The starting design is an antibody Fv modelled against an antibiotic biosynthesis monooxygenase from Pseudomonadota. All structures and binding changes described here are computed, not measured in the laboratory.

Target sequence: MIRELCHIVVKPGTQAGFEAAVHQALAIFKRSKGCHQVELHHVIEKPEEYMLIIHWEKLEDHLEGFRKSPDYQEWRGLVGGFFAQAPDVVHASAVI

Starting design: VH: DVKLQESGGGLVQPGGSLKLSCAASGFTLSTYSTSWVRQTPEKRLEWVAYIRPSFGTIYYPDTVKGRFTISRDNAKNTLYLQMNSLKEDTAMYYCARNTVDPDSNYAMEVWGAGTTVTVSS VL: DIQMTQSPSSLSASLGGKVTITCKASQDVYDELAWYQHKPGKGPRLLIHYADQLQPGIPSRFSGSGSGRDYSFSISNLEPEDIATYYCLQYFRRGTFGGGTKLEIK

Backbone model:
């Protein structure tokens, strides 16, 4: 089990629209092989910034499965217009 | 039209310093990951610096760490590479903009034509 | 660092033919692999990213494949404009290039 950690900065004033788009996208992640959980965190100190956290069974489920699927294109279509900058994505495993 | 133009290369003595510039047009530099890549005389390509939009995250390989500094001036839409303590750094230096793909941010999509740095005594 | 072993270092092939270039990574790179074309006097040109995804405007005679540590790049129906040096790049971790393959057409 690994976590995708995705740092997102949205265009000013578009926070509600972005959050609604991510809510709509939950169905996409729910049907994605190996996806167990999706969390969207709003960064308290920085109003335009979010951390999207997705729990994947394996790194391959994200990088080789979802990222290469038609569902990835649907995800991009829902959220890509909100980004003020390219998202920053890393992967982590829990140690505690 | 998305373009990158490097400048500031030249001949420099070992131990010297040089600052490279990369003027960006057709896009806002600060919203993309951007990089410096060099081609050595042996025709090897080496990624020598990049800067991400998120938190200004910066990476250098060990070969240049502590000697090179990547920076940008958002008002001038320009990327810089400050190179200090030059030694085996002779190369063609390119600046590059990474792809816009939200889930892949490292493949360099847009490149300049390069500027030559020669370190010789 | 992830080392990229690119083979062969040079190739000679006929017009209309097909060539294949390989890159092997020292560890898995999870399809975060790109292929570049480089001609003298120009910046490198991105052909393929994510191992097998062709960039817009790149002819379909260029192709990529592979997974894990083992990746391949092919050019079919070779044309004179394909004379160049080709490089792979893994960008999964700290980006490293393969040693390059110089393609000549005889």
């Amino acid at each position: 089990m690994i976590r995708e950690l995705c740092h997102i900065v949205v265009k000013p004033g578009t926070q509600a629209g972005f959050e609604a788009a991510v809510h709509q996208a939950l169905a996409i992640f729910k049907r994605s092989k190996g996806c167990h959980q999706v969390e969207l965190h709003h960064v308290i100190e920085k109003p335009e910034e979010y951390m999207l956290i997705i729990h994947w069974e394996k790194l391959e489920d994200h990088l080789e499965g979802f990222r290469k699927s038609p569902d990835y294109q649907e995800w991009r279509g829902l959220v890509g217009g909100f980004f003020a900058q390219a998202p920053d994505v890393v992967h982590a495993s829990a140690v505690i | 039209d998305v373009k990158l133009q490097e400048s500031g290369g030249g001949l420099v003595q070992p131990g010297g310093s040089l600052k490279l510039s990369c003027a960006a047009s057709g896009f806002t530099l600060s919203t993309y990951s951007t990089s410096w890549v060099r081609q050595t005389p042996e025709k090897r390509l080496e990624w020598v610096a990049y800067i991400r939009p998120s938190f200004g995250t910066i990476y250098y390989p060990d070969t240049v760490k502590g000697r090179f500094t990547i920076s940008r001036d958002n008002a001038k839409n320009t990327l810089y590479l400050q190179m200090n303590s030059l030694k085996e750094d002779t190369a063609m230096y390119y600046c590059a903009r990474n792809t816009v793909d939200p889930d892949s941010n490292y493949a360099m999509e847009v490149w300049g034509a390069g500027t030559t740095v020669t370190v010789s005594s | 660092d992830i080392q990229m072993t690119q083979s062969p270092s040079s190739l000679s092939a006929s017009l209309g033919g097909k060539v294949t270039i390989t890159c092997k990574a020292s560890q898995d790179v999870y399809d975060e692999l790109a292929w570049y074309q480089h001609k003298p006097g120009k910046g490198p040109r991105l052909l393929i990213h994510y191992a097998d995804q062709l960039q817009p405007g790149i002819p379909s005679r260029f192709s990529g494949s592979g997974s894990g540590r083992d990746y391949s790049f092919s050019i079919s129906n070779l044309e004179p404009e394909d004379i160049a040096t080709y490089y792979c790049l893994q960008y999964f971790r700290r980006g490293t290039f393969g040693g390059g393959t110089k393609l000549e057409i005889k």

Numbering is sequential along each chain. The light chain lies against a helical face of the target, with light-chain Tyr30 and Phe92 covering target Leu59 and Leu63, and acidic side chains pairing with target Arg67 and Lys68. Heavy-chain CDR-H3 reaches target Tyr72, Arg76 and Phe83, while CDR-H2 meets the target's strands at His7 and Asp88. Each variant is built from and compared with the reference, the best design so far.

## Light-chain Tyr30→Asn

With light-chain Tyr30→Asn, predicted binding drops. The CDR-L1 tyrosine rests against target Leu59, Glu60 and Leu63, whereas the variant cannot be placed reliably. A small polar amide probably covers these leucines poorly.

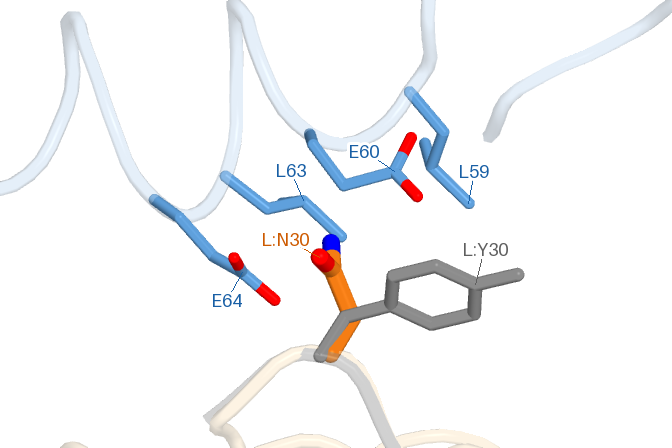
Light-chain Tyr30→Asn is overlaid on the reference pose, with the old side chain gray, the new one orange, and target Leu59, Glu60, Leu63 and Glu64 blue. Each close-up shows one of several predicted models, with close polar atoms joined by dashes; the text goes by what most predictions agree on, which may be fewer bonds.

## Heavy-chain Asp101→Glu

The heavy-chain Asp101→Glu variant shows neither gain nor loss in predicted binding. The longer CDR-H3 side chain keeps the hydrogen bond to target Tyr72 and adds salt bridges to target Arg67 and Arg76. These bring no evident benefit, and the reference stands.

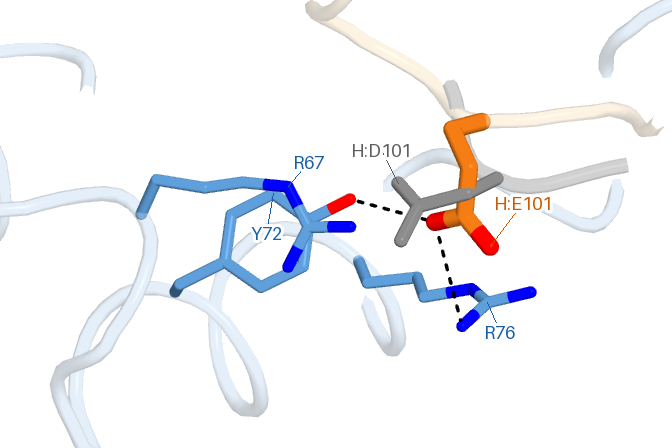
Heavy-chain Asp101→Glu is shown with target Arg67, Tyr72 and Arg76.

## Heavy-chain Phe55→Trp and Ser104→Gly

With heavy-chain Phe55→Trp and Ser104→Gly, affinity is estimated to be higher than that of the reference. In CDR-H2, tryptophan lies against target His7, as phenylalanine does. In CDR-H3, serine grazes target Arg67, while glycine grazes target Val89. A broader ring or a more flexible loop could help, but their effects cannot be separated. Both replacements enter the reference.

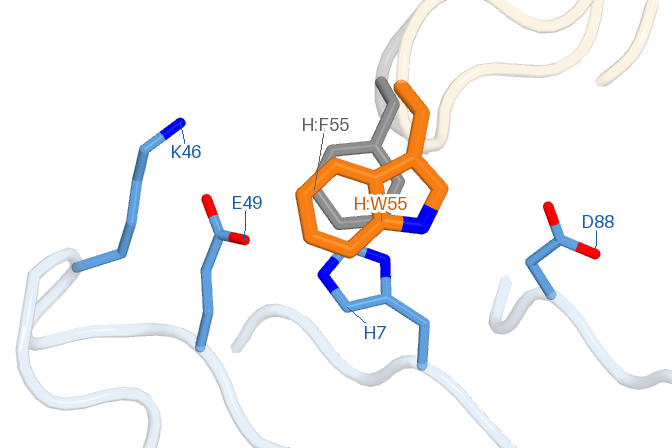
Heavy-chain Phe55→Trp is shown with target His7, Lys46, Glu49 and Asp88.

## Light-chain Phe92→Tyr

Where light-chain Phe92→Tyr is made, modelled affinity falls sharply. The CDR-L3 phenylalanine contacts target Leu59 and Leu63, and the variant has no dependable pose. The added hydroxyl may be poorly accommodated on this nonpolar patch.

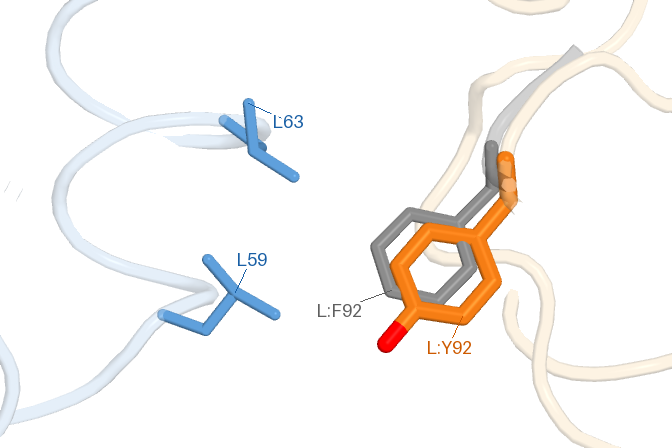
Light-chain Phe92→Tyr is overlaid on the reference pose beside target Leu59 and Leu63.

## Heavy-chain Pro53→Tyr and light-chain Asp52→Glu

For the variant combining heavy-chain Pro53→Tyr and light-chain Asp52→Glu, binding is expected to deteriorate greatly. In the reference, the CDR-H2 proline touches target Gln85 and the CDR-L2 aspartate forms a salt bridge with target Lys68. The variant's placement is uncertain, and either replacement could be responsible.

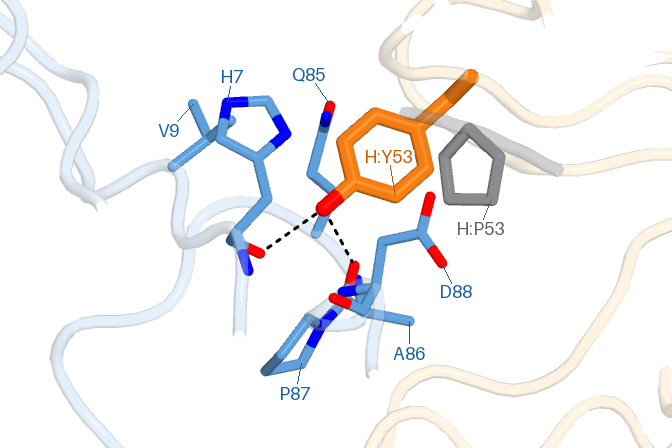
Heavy-chain Pro53→Tyr is shown with target His7, Val9 and Gln85 through Asp88.

## Heavy-chain Asp101→Tyr

Predicted affinity after heavy-chain Asp101→Tyr is reduced. The aspartate's hydrogen bond to target Tyr72 gives way to packing against target Arg76. A neutral ring probably suits this arginine-flanked site less well than a small acid.

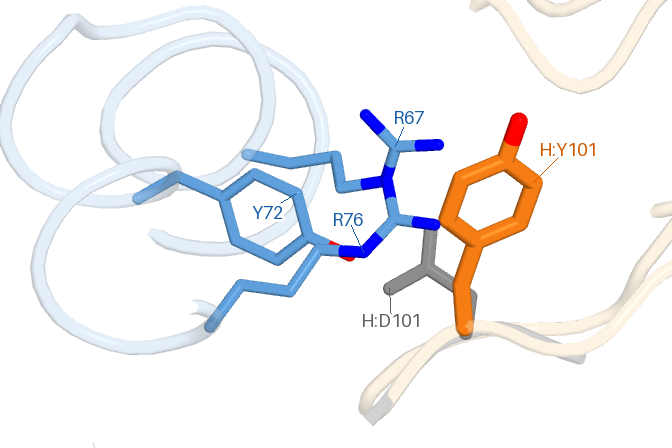
Heavy-chain Asp101→Tyr is shown with target Arg67, Tyr72 and Arg76.

## Light-chain Asp52→Tyr

With light-chain Asp52→Tyr, computed binding drops steeply. The replacement removes the charge that pairs with target Lys68, and no reliable pose emerges. Both the lost charge and the added bulk may contribute.

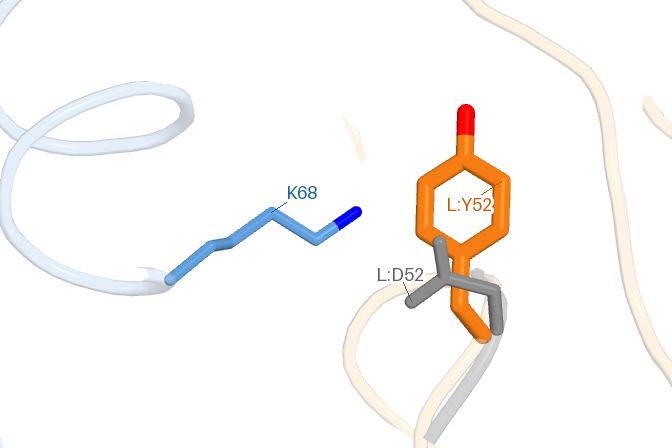
Light-chain Asp52→Tyr is overlaid on the reference pose beside target Lys68.

## Light-chain Gln53→Asn

The light-chain Gln53→Asn variant is predicted to bind worse and is set aside. The CDR-L2 glutamine only brushes target Lys68, and the shorter asparagine makes no consistent contact. So marginal a contact does not readily explain the loss.

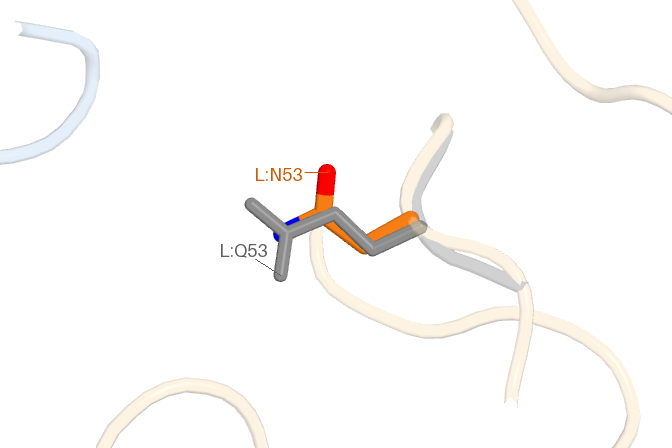
Light-chain Gln53→Asn is shown with the reference overlaid on the variant's pose and no target residue near enough to draw.

## Light-chain Tyr50→Gln

The light-chain Tyr50→Gln variant's affinity is estimated to be close to that of the reference. The CDR-L2 tyrosine lies against target Arg67 and hydrogen-bonds to it, whereas glutamine makes a backbone hydrogen bond with target Lys68. One interaction may offset the other, and tyrosine is retained.

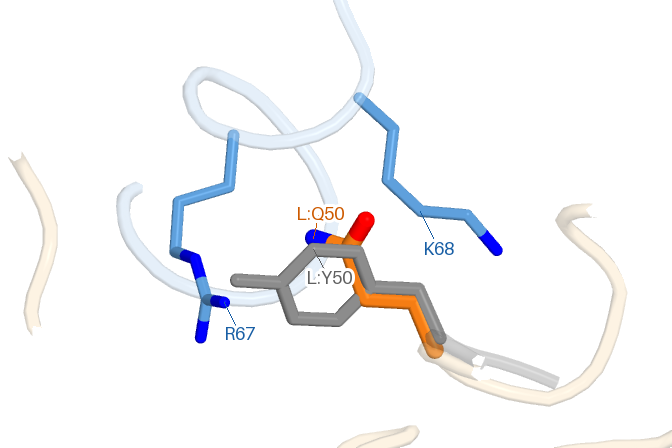
Light-chain Tyr50→Gln is shown with target Arg67 and Lys68.

## Light-chain Phe92→Ile

Where light-chain Phe92→Ile is made, predicted affinity falls far below the reference. The ring covering target Leu59 and Leu63 is gone, and the variant cannot be positioned with confidence. Together with the tyrosine result, this suggests that the patch prefers a side chain both flat and nonpolar.

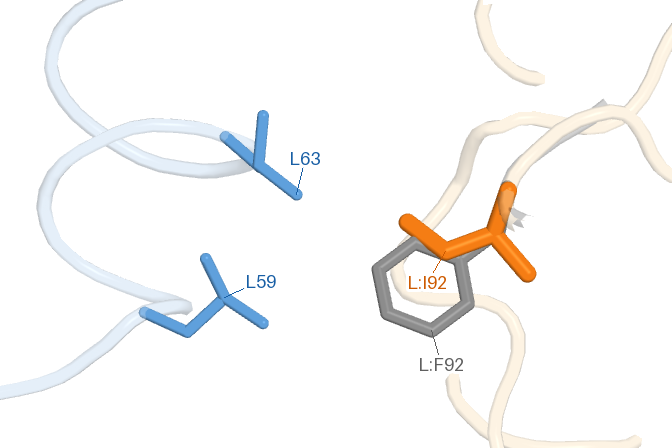
Light-chain Phe92→Ile is overlaid on the reference pose beside target Leu59 and Leu63.

## Light-chain Asp31→Ser

For the light-chain Asp31→Ser variant, binding is expected to improve. The CDR-L1 aspartate pairs with target Lys68 but sits close to the like charge of target Glu64. Serine hydrogen-bonds to both, probably relieving repulsion while preserving polar contact. Although light-chain Asp52 also loses its salt bridge to target Lys68, this variant becomes the reference.

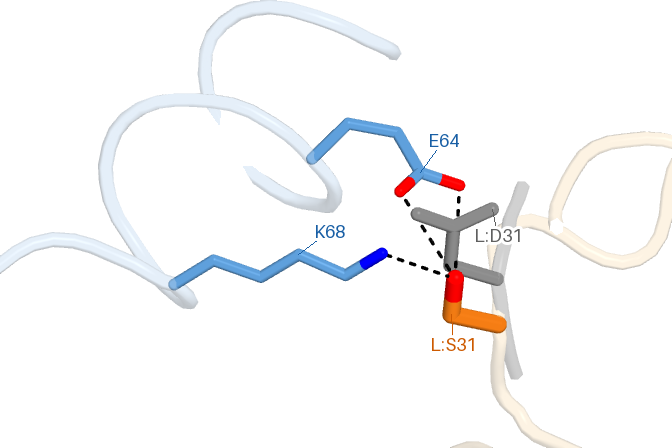
Light-chain Asp31→Ser is shown with target Glu64 and Lys68.

## Heavy-chain Pro53→Ala and Tyr106→Phe

Modelled affinity after heavy-chain Pro53→Ala and Tyr106→Phe is reduced. Alanine keeps little of the proline's contact with target Gln85. The CDR-H3 tyrosine touches target Ala86 and hydrogen-bonds to the backbone of target Pro87, while phenylalanine holds no stable contact. Heavy-chain Arg52 also stops packing against target Asp88. Either replacement could account for the decline.

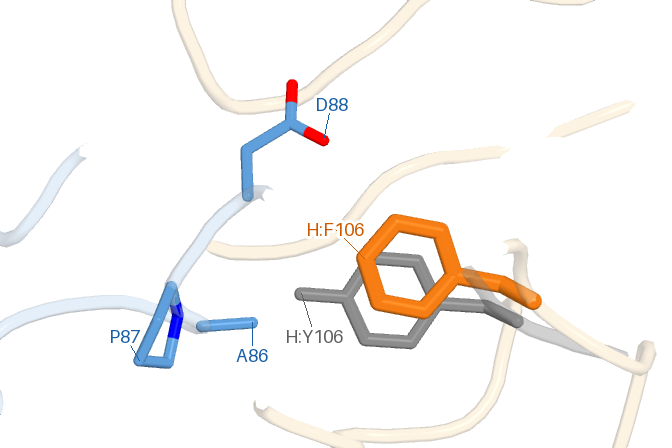
Heavy-chain Tyr106→Phe is shown with target Ala86, Pro87 and Asp88.

## Heavy-chain Thr31→Ser and Pro102→Leu

With heavy-chain Thr31→Ser and Pro102→Leu, predicted binding holds steady. Serine preserves the CDR-H1 contact with target Gln85. In CDR-H3, leucine keeps the proline's contacts with target Arg76 and Phe83 and adds target Tyr72 and Pro87. The wider contact yields no net gain, and neither replacement is carried forward.

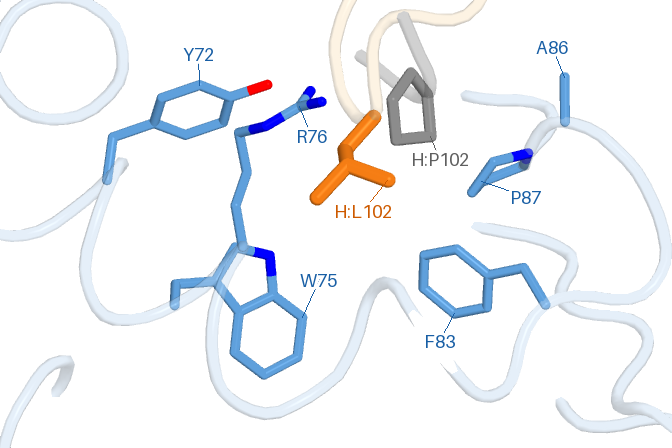
Heavy-chain Pro102→Leu is shown with target Tyr72, Arg76, Phe83 and Pro87.

## Light-chain Ser31→Lys

The light-chain Ser31→Lys variant is predicted to bind far worse and is discarded. Serine bridges target Glu64 and Lys68, whereas the lysine variant has no trustworthy pose. Lysine could attract the glutamate, but its length and repulsion from the target's lysine may outweigh that.

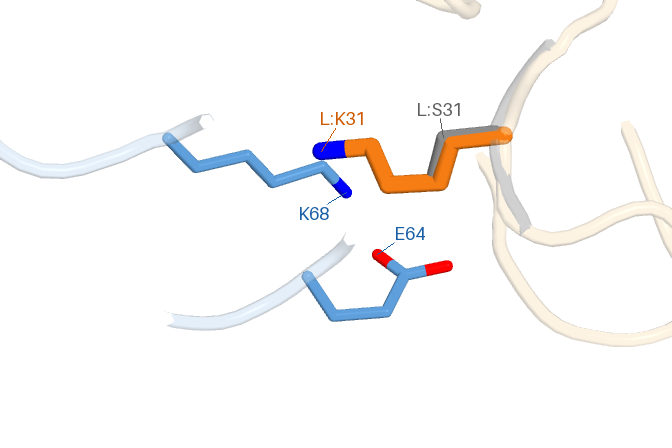
Light-chain Ser31→Lys is overlaid on the reference pose beside target Glu64 and Lys68.

## Heavy-chain Pro102→Val

The heavy-chain Pro102→Val variant's affinity is estimated to be much higher than that of the reference, which it replaces. Valine retains contact with target Arg76 and Phe83 and adds target Tyr72. Elsewhere, heavy-chain Ser54 gains a hydrogen bond to target Gln85, and heavy-chain Trp55 takes over packing against target Asp88 from heavy-chain Arg52. The leucine variant also reaches target Tyr72, so valine's compact, branched shape may be what matters, although that variant's second replacement blurs the comparison.

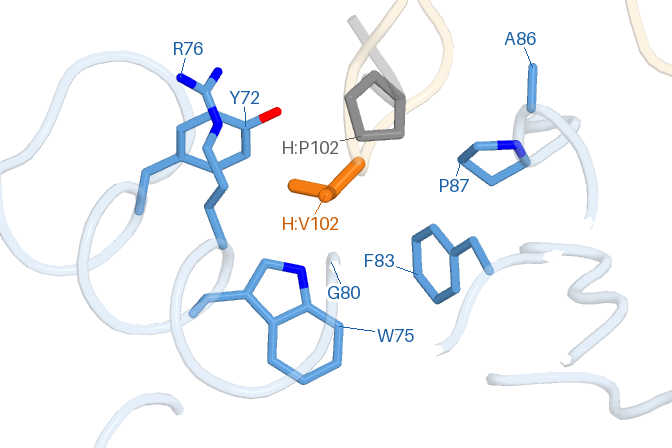
Heavy-chain Pro102→Val is shown with target Tyr72, Trp75, Arg76 and Phe83.

## Heavy-chain Asp101→Glu beside Val102

Where heavy-chain Asp101→Glu is made in this reference, predicted affinity falls sharply. Aspartate here already engages target Tyr72 and Arg76, and glutamate keeps both while adding a salt bridge to target Arg67. However, heavy-chain Asp103 stops packing against that arginine, and heavy-chain Tyr106 exchanges hydrogen bonds with target Asp88 and Val89 for bonding to the backbone of target Pro87. The extra length, tolerated earlier, may now disturb the loop's fit.

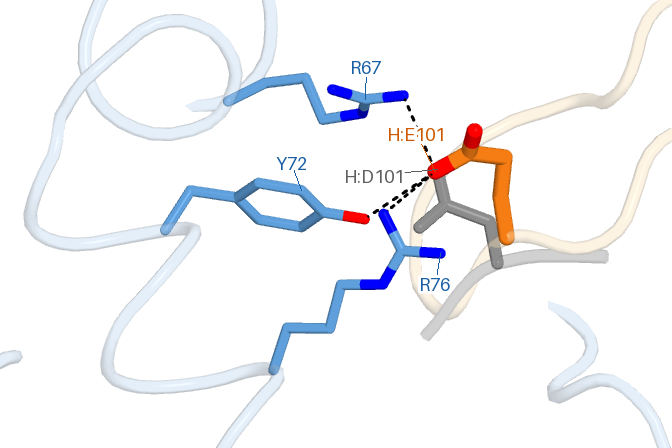
Heavy-chain Asp101→Glu is shown with target Arg67, Tyr72 and Arg76.

## Heavy-chain Val100→Leu

Computed affinity after heavy-chain Val100→Leu is reduced. The CDR-H3 valine has no persistent target contact, while leucine reaches target Ala86. Target Arg67 meanwhile loses its salt bridge with light-chain Glu32 and pairs with heavy-chain Asp101, a rearrangement that may cost more than the new contact provides.

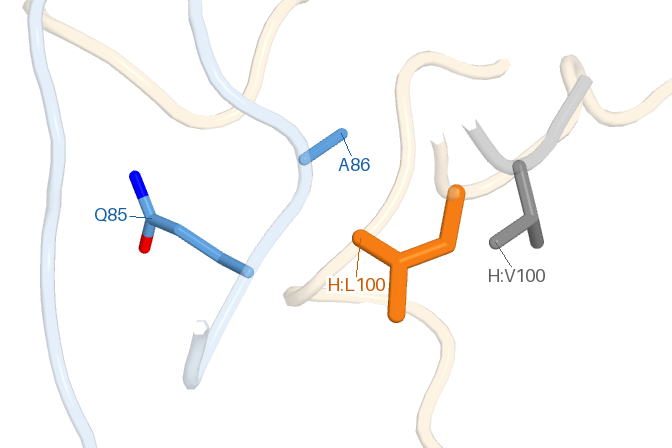
Heavy-chain Val100→Leu is shown with target Gln85 and Ala86.

## Final design and target preferences

The best design carries heavy-chain Phe55→Trp, Pro102→Val and Ser104→Gly with light-chain Asp31→Ser. Its interface is modelled with confidence, and it is predicted to bind far better than the starting design.

Final design: VH: DVKLQESGGGLVQPGGSLKLSCAASGFTLSTYSTSWVRQTPEKRLEWVAYIRPSWGTIYYPDTVKGRFTISRDNAKNTLYLQMNSLKEDTAMYYCARNTVDVDGNYAMEVWGAGTTVTVSS VL: DIQMTQSPSSLSASLGGKVTITCKASQDVYSELAWYQHKPGKGPRLLIHYADQLQPGIPSRFSGSGSGRDYSFSISNLEPEDIATYYCLQYFRRGTFGGGTKLEIK

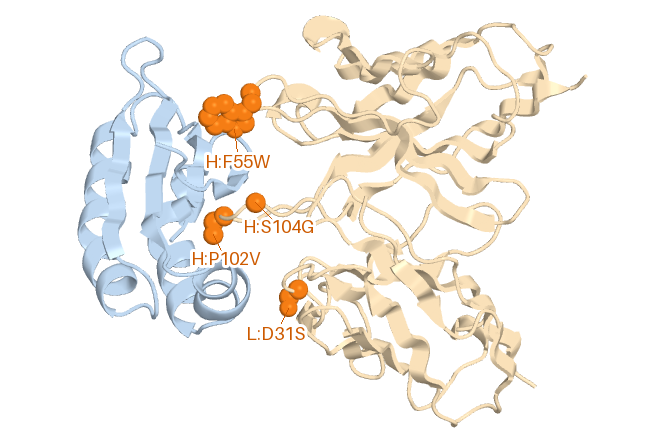
The final complex is shown with the target pale blue, the binder pale orange, and side chains that differ from the start as orange spheres.

On the light chain, the predictions favor Tyr30 and Phe92 over the target's Leu59 and Leu63, and a small, neutral hydrogen-bonding residue at position 31 between target Glu64 and Lys68. Acidic light-chain Glu32 and Asp52 pair with target Arg67 and Lys68, respectively, in the final model, while light-chain position 50 tolerates glutamine.

On the heavy chain, they favor the short acid Asp101 beside target Tyr72 and Arg76, and the compact, nonpolar Val102 against those residues and target Phe83. Heavy-chain Trp55 over target His7, heavy-chain Gly104 and the hydrogen-bonding heavy-chain Tyr106 are also favored, though only on evidence from paired replacements.

The predictions disfavor altering the light-chain rings over the leucines, placing either charge at light-chain position 31, putting a bulky ring at light-chain position 52, shortening light-chain Gln53, and enlarging heavy-chain Val100 or Asp101 in the final loop. Added contacts alone do not ensure better predicted binding, and a replacement tolerated in one design can be costly once other residues change.